Biochemist: The target is a bacterial mRNA interferase.

Target sequence: MQIRRGDVFFCNLDPTFGHEQRGTRPVVVLQNDIANDKLNTVMVAPLTSNLKAKGYLLTVFVEAKHSGLPKDSVILLFQIRTIDKRRLERKITHLDDTIMKQVDRAIHIAFAL

Starting binder: DDDDYFESEKDEKEMKRRGEYMKGALAYIKRKLAESGEELTLSILRKLAAEFFSENGISLEEDPIAAEVFEHLGELFLKYEAIKKNQ

Predicted structure:
């Protein structure tokens, strides 16, 4: 299975948060492709279709129409984590460079003075 | 049945709490750096994040959400550093 930055997968995020996470949740790959080819781990951020999340710091709104996602979604960069690649299951879509540039901008802005 | 990933109300409250911790920690870090004039490093970020939680009475040992945010801050900083290097 080839993994590229901007790919969105269903991911098994069991069970570290003590809440009902039912095995799969969409995540977007943030890690660059050199690391994706070499490491057993991958840096990801989850997505949610709960659009109330748009108001939080470190989020990026993604329209279903422009992304191949089944619903309008929010990337939750404040929940960034590194996981084993084997937790990635079914690929849903690939987010284009426009969306991934917004991701990088959100991270940059969070640390700018 | 396809692609239903809505979260419960409980998940929403935890997501909000993670976001509030992240926002508070970043604001605290930025304020302290403005006062000191120091350049942000991973070591300083971790020190200031721990101070933020401590001053707000939040135990990283007893609050697993705070512990996760503390780790997420470190990962965010590493990604930020990688973005900066490509400029």
């Amino acid at each position: 299975m080839q993994i590229r930055r901007g790919d969105v997968f269903f991911c098994n995020l069991d069970p570290t948060f003590g809440h009902e996470q039912r095995g799969t949740r969409p995540v977007v790959v943030l890690q660059n492709d050199i690391a994706n080819d070499k490491l057993n781990t991958v840096m990801v951020a989850p997505l949610t279709s709960n659009l109330k999340a748009k108001g939080y710091l470190l989020t990026v709104f993604v329209e279903a129409k422009h992304s191949g996602l089944p619903k309008d979604s929010v990337i939750l960069l404040f929940q960034i984590r590194t996981i084993d690649k084997r937790r990635l299951e079914r690929k849903i879509t690939h987010l284009d460079d426009t969306i991934m540039k917004q991701v990088d901008r959100a991270i940059h802005i969070a640390f700018a003075l | 049945d396809d692609d239903d990933y809505f979260e419960s109300e409980k998940d929403e409250k935890e997501m909000k709490r993670r976001g509030e911790y992240m926002k508070g920690a970043l604001a605290y870090i930025k304020r302290k750096l403005a006062e000191s004039g120091e350049e942000l490093t991973l070591s300083i970020l971790r020190k200031l994040a721990a101070e933020f939680f401590s001053e707000n009475g939040i135990s990283l040992e007893e609050d697993p959400i705070a512990a996760e945010v503390f780790e997420h801050l470190g990962e965010l900083f590493l990604k930020y550093e990688a973005i900066k290097k490509n400029q």

Structural biologist: Every structure and outcome here is predicted, and none comes from a binding measurement.

Biochemist: In the first trial, is D11→T + E75→N predicted to bind more strongly or weakly than the starting design?

Structural biologist: Far more weakly, with no reliable pose. Binder E75, in helix 3, lies against target R81 and hydrogen-bonds to T82, while binder D11 only grazes target E20. Losing the charge at 75 is the likelier cause, though the swaps come together.

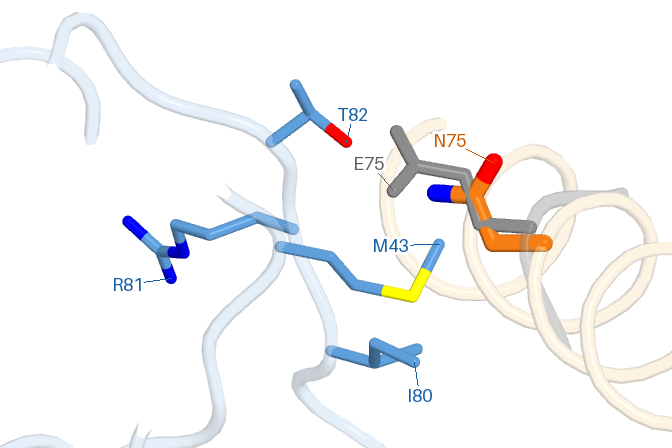
E75→N overlaid near target M43, I80, R81 and T82, with the old side chain gray, the new one orange and target residues blue. Dashes in these pictures mark polar contacts in a single prediction; the text goes by what most predictions agree on, which may be fewer bonds.

Biochemist: Should we expect S8→G + K10→Y + L26→F + L76→A to be a downgrade?

Structural biologist: Yes, a large one, and its placement is uncertain. Binder S8 and K10 have no lasting contacts, but L26 touches target F111, and binder L76 nestles among target L58, I80, I107 and F111. Alanine would probably underfill that hydrophobic patch, though any of the swaps could contribute.

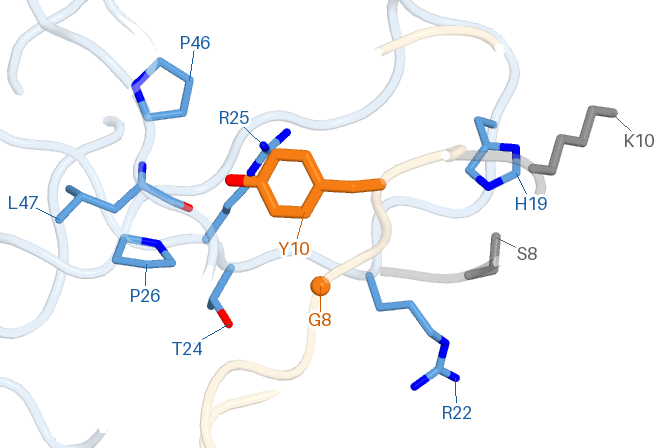
K10→Y and S8→G overlaid near target H19, R22, T24, R25 and P26.

Biochemist: Can F6→G + E7→N + L45→V + F77→Y out-bind the starting design?

Structural biologist: No, it is predicted to fall far short, without a convincing pose. In the binder's opening loop, F6 rests on target N50 and E7 brushes R25 and T48. Binder L45 and F77 both meet target F111, so a shorter side chain and an added hydroxyl may spoil that fit.

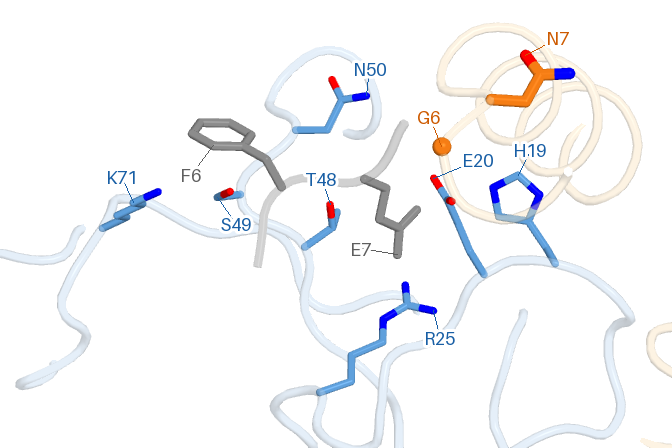
F6→G and E7→N overlaid near target R25, T48, S49 and N50.

Biochemist: Does Y5→W + H72→R come out stronger or weaker?

Structural biologist: Much weaker in the prediction, which settles on no pose. Binder Y5 lies against target P26, T48 and S49 and hydrogen-bonds to S73. Binder H72, in helix 3, bonds to the backbone of target F78 and I80. Both replacements are larger, and this trial cannot separate them.

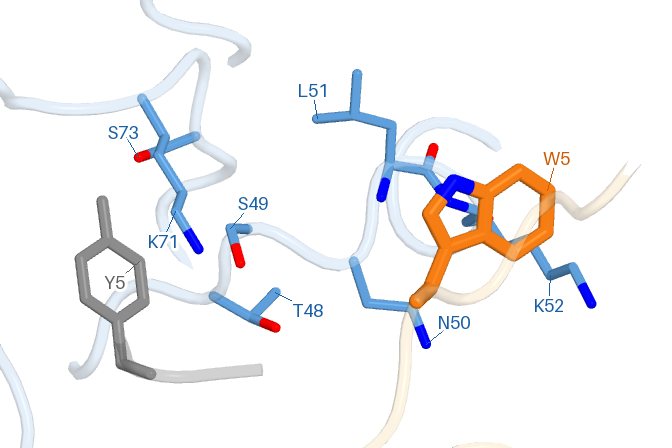
Y5→W overlaid near target T48, S49, K71 and S73.

Biochemist: Would L76→D alone count as a downgrade?

Structural biologist: Yes, a severe predicted one, with no trustworthy complex. It puts a charge where leucine meets target L58, I80, I107 and F111. Burying a carboxylate among nonpolar groups is costly, so I infer this position needs a hydrophobic side chain.

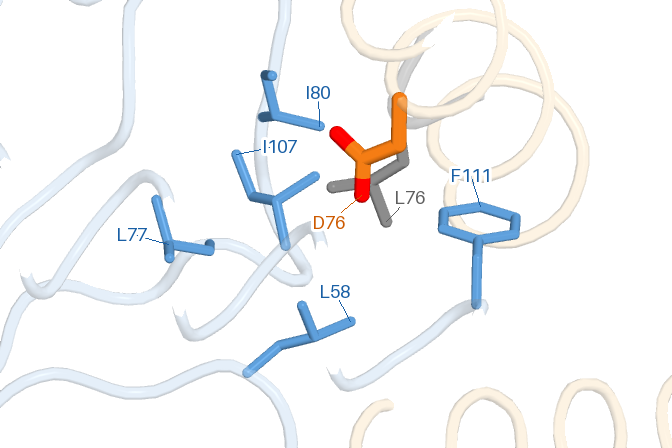
L76→D overlaid near target L58, L77, I80, I107 and F111.

Biochemist: Could R17→I + H72→R out-bind the starting design?

Structural biologist: No, predicted binding is far weaker and the pose unresolved. Binder R17 has no persistent target contact, and H72→R has now appeared in two unfavorable variants. Long, charged arginine may be unable to reproduce histidine's backbone hydrogen bonds, although it is never tried alone.

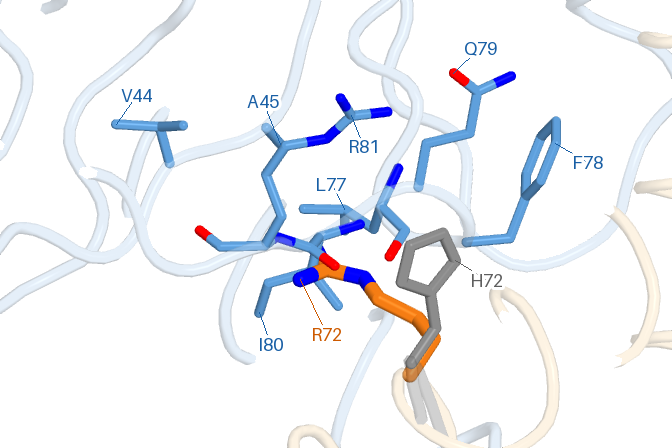
H72→R overlaid near target F78, Q79, I80 and R81.

Biochemist: Is G19→A expected to be stronger or weaker?

Structural biologist: Far stronger, and it becomes the best design so far. In binder helix 1, glycine hardly reaches target F78, whereas alanine sits against both Y56 and F78. Its methyl plausibly fills a small gap beside those rings, and alanine also favors helices. The gain comes despite binder E75 losing contact with target R81.

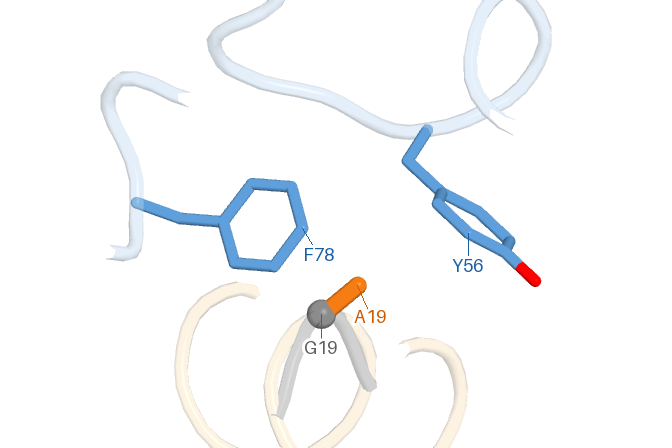
G19→A beside target Y56 and F78.

Biochemist: With A19 carried forward, is E75→S a downgrade?

Structural biologist: Yes, a steep predicted drop, leaving no dependable pose. Binder E75 now touches target I80 and hydrogen-bonds to T82. Serine is short and neutral, and since asparagine also appeared in an unfavorable variant, the carboxylate may be what matters.

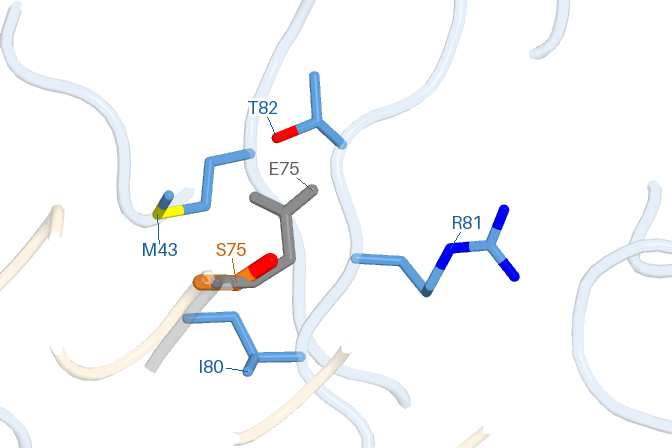
E75→S overlaid near target M43, I80, R81 and T82.

Biochemist: Can D1→H out-bind the best design so far?

Structural biologist: No, it is predicted to tie, so D1 stays. The binder's terminal aspartate has no stable contact. Histidine gains a backbone hydrogen bond with target R90, while binder Y5 loses its bond to target S73. The two changes may cancel.

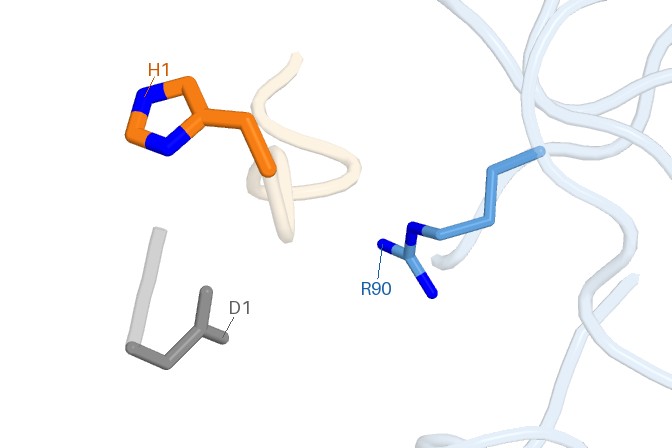
D1→H near target R90, with the old binder overlaid on the new pose.

Biochemist: Is D4→N + E7→Q stronger or weaker?

Structural biologist: Far weaker by prediction, with no well-defined placement. Binder D4 only skims target T24, but E7 now forms a salt bridge with target R25, hydrogen-bonds to Q21 and touches N50. Amides keep roughly the same shape without the charge, so losing that salt bridge is a plausible cause.

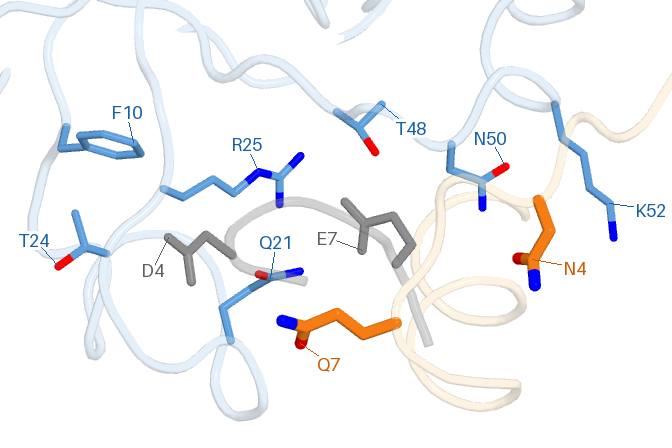
E7→Q and D4→N overlaid near target Q21, T24, R25 and N50.

Biochemist: Should R18→Q + E75→D be considered a downgrade?

Structural biologist: No, it is a predicted upgrade, and both swaps enter the best design so far. Binder Q18 keeps arginine's contacts with target F78 and Q79 and adds a hydrogen bond to Q79. Binder D75 keeps the contacts with target I80 and T82, and adds M43, R81 and a bond to the T82 backbone. A shorter acid seems to fit well, but neither swap can take sole credit.

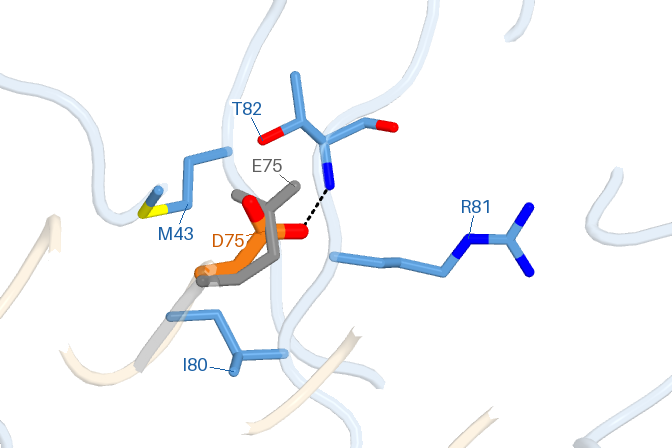
E75→D among target M43, I80, R81 and T82.

Biochemist: Can D4→Y + A19→E + P64→S + L78→F out-bind that design?

Structural biologist: No, it falls far short in the prediction, and no credible pose emerges. Binder D4 gives up a salt bridge to target K71, and A19→E pushes a larger, charged group toward target Y56 and F78. Either could hurt. Binder P64 and L78, in helix 3, make little or no contact.

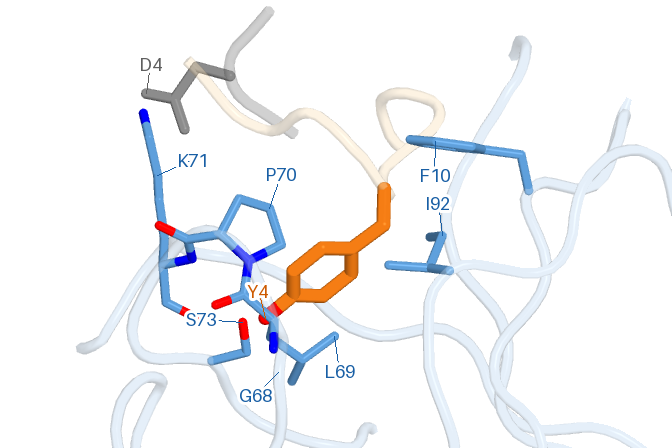
D4→Y overlaid near target F10, P70, K71 and S73.

Biochemist: Is Q18→H a stronger or weaker binder?

Structural biologist: Weaker, as modelled, so Q18 stays. Histidine still touches target F78 and Q79 but loses the hydrogen bond to Q79. Binder H72 also loses its F78 contact and its bond to the I80 backbone, and binder D11 approaches the like-charged target E20. New contacts with target N50 and F17 apparently fail to compensate.

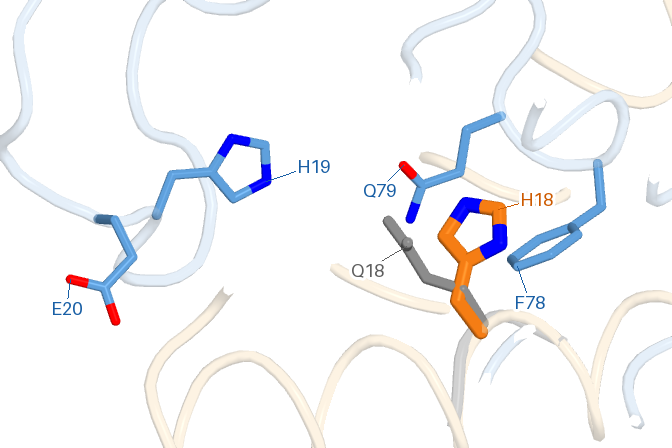
Q18→H near target H19, E20, F78 and Q79.

Biochemist: Is Y5→W + E12→K + M15→D + K79→M a downgrade?

Structural biologist: No, a predicted upgrade, and all four join the best design so far. Binder W5 gives up tyrosine's hydrogen bonds but reaches target F10, while staying against P26, S49 and P70. Binder K12 touches target N50, in place of a salt bridge to K52. Binder D15 trades methionine's hydrophobic contacts for a salt bridge with target R25 and a hydrogen bond to Q79. Binder M79 stays against target L30, M43 and I80 without lysine's positive charge near R5, which may relieve repulsion.

No swap is isolated, but W5 being tolerated here points further toward H72→R as the earlier problem.

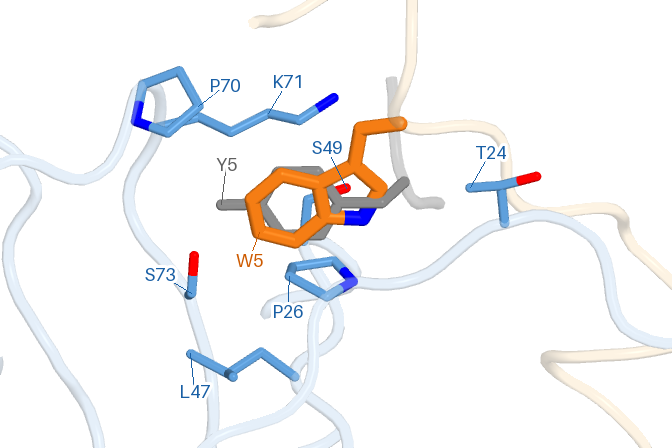
Y5→W near target P26, S49, P70, K71 and S73.

Biochemist: Can K23→N + K30→L + F77→E + I83→K out-bind it?

Structural biologist: No, it is predicted to fall well short. Binder N23 still touches target L57. Binder L30 keeps target L113 but loses lysine's F111 contact and hydrogen bond to the A110 backbone. Binder E77 sets a charge against target F111. Binder K83 gains a salt bridge with target D104, but loses I107 and approaches positive R5. Together, these probably erode the hydrophobic patch.

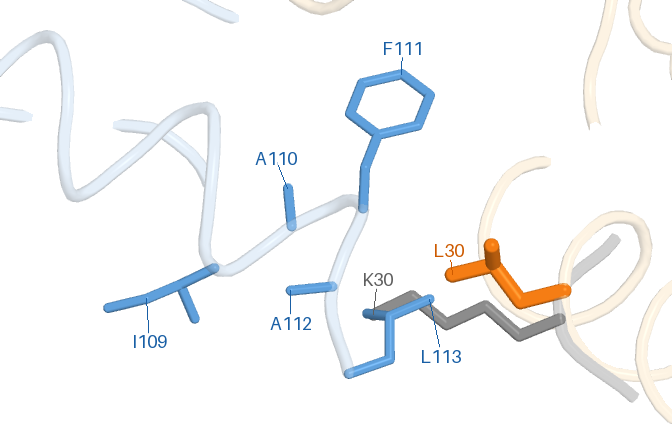
K30→L near target A110, F111, A112 and L113.

Biochemist: Is W5→T + E7→D + K10→L + L76→Q stronger or weaker?

Structural biologist: Much weaker, as computed. Binder T5 only grazes target T24 and P26, losing tryptophan's broad contact. Binder D7 keeps a hydrogen bond to target S49 but loses the R25 salt bridge, and L10 just brushes R22. Binder Q76 bonds to the backbone of target L77 but loses L58 and I107, consistent with that position needing hydrophobic bulk. The blame may be shared.

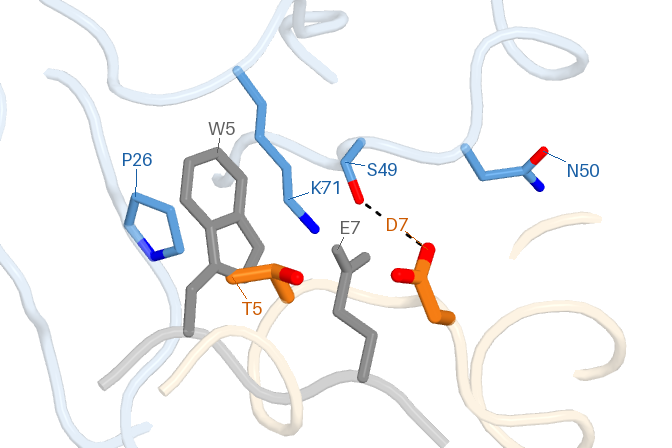
W5→T and E7→D near target P26, S49, N50 and K71, with the old binder overlaid on the new pose.

Biochemist: Which design is best overall?

Structural biologist: The one carrying Y5→W + E12→K + M15→D + R18→Q + G19→A + E75→D + K79→M. It is predicted to bind far better than the start, with a confidently modelled interface.

Final binder: DDDDWFESEKDKKEDKRQAEYMKGALAYIKRKLAESGEELTLSILRKLAAEFFSENGISLEEDPIAAEVFEHLGDLFLMYEAIKKNQ

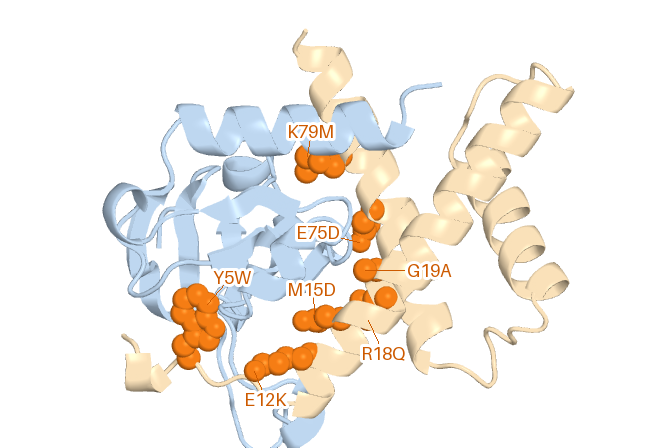
The final complex, with the target pale blue, the binder pale orange and side chains that differ from the start as orange spheres.

Biochemist: What does this target want from a binder?

Structural biologist: The predictions favor hydrophobic cover for target L58, I80, I107 and F111, centered on binder L76 and supported by L26, L45, F77, Y80 and I83. They favor a small alanine at binder 19 against target Y56 and F78, and a large aromatic at binder 5 beside target P26.

Around these, they favor well-placed polar groups: an acid at binder 75 for target T82, H72 for the I80 backbone, Q18 for Q79, and E7 and D15 for R25. Single swaps support positions 18, 19, 75 and 76, while the rest is inferred from contacts and combined swaps.

They disfavor shrinking binder 76 or making it polar, neutralizing 75 and putting histidine at 18. Less certainly, they argue against arginine at 72, shortening or neutralizing E7, and adding charges at 19, 77 or 83.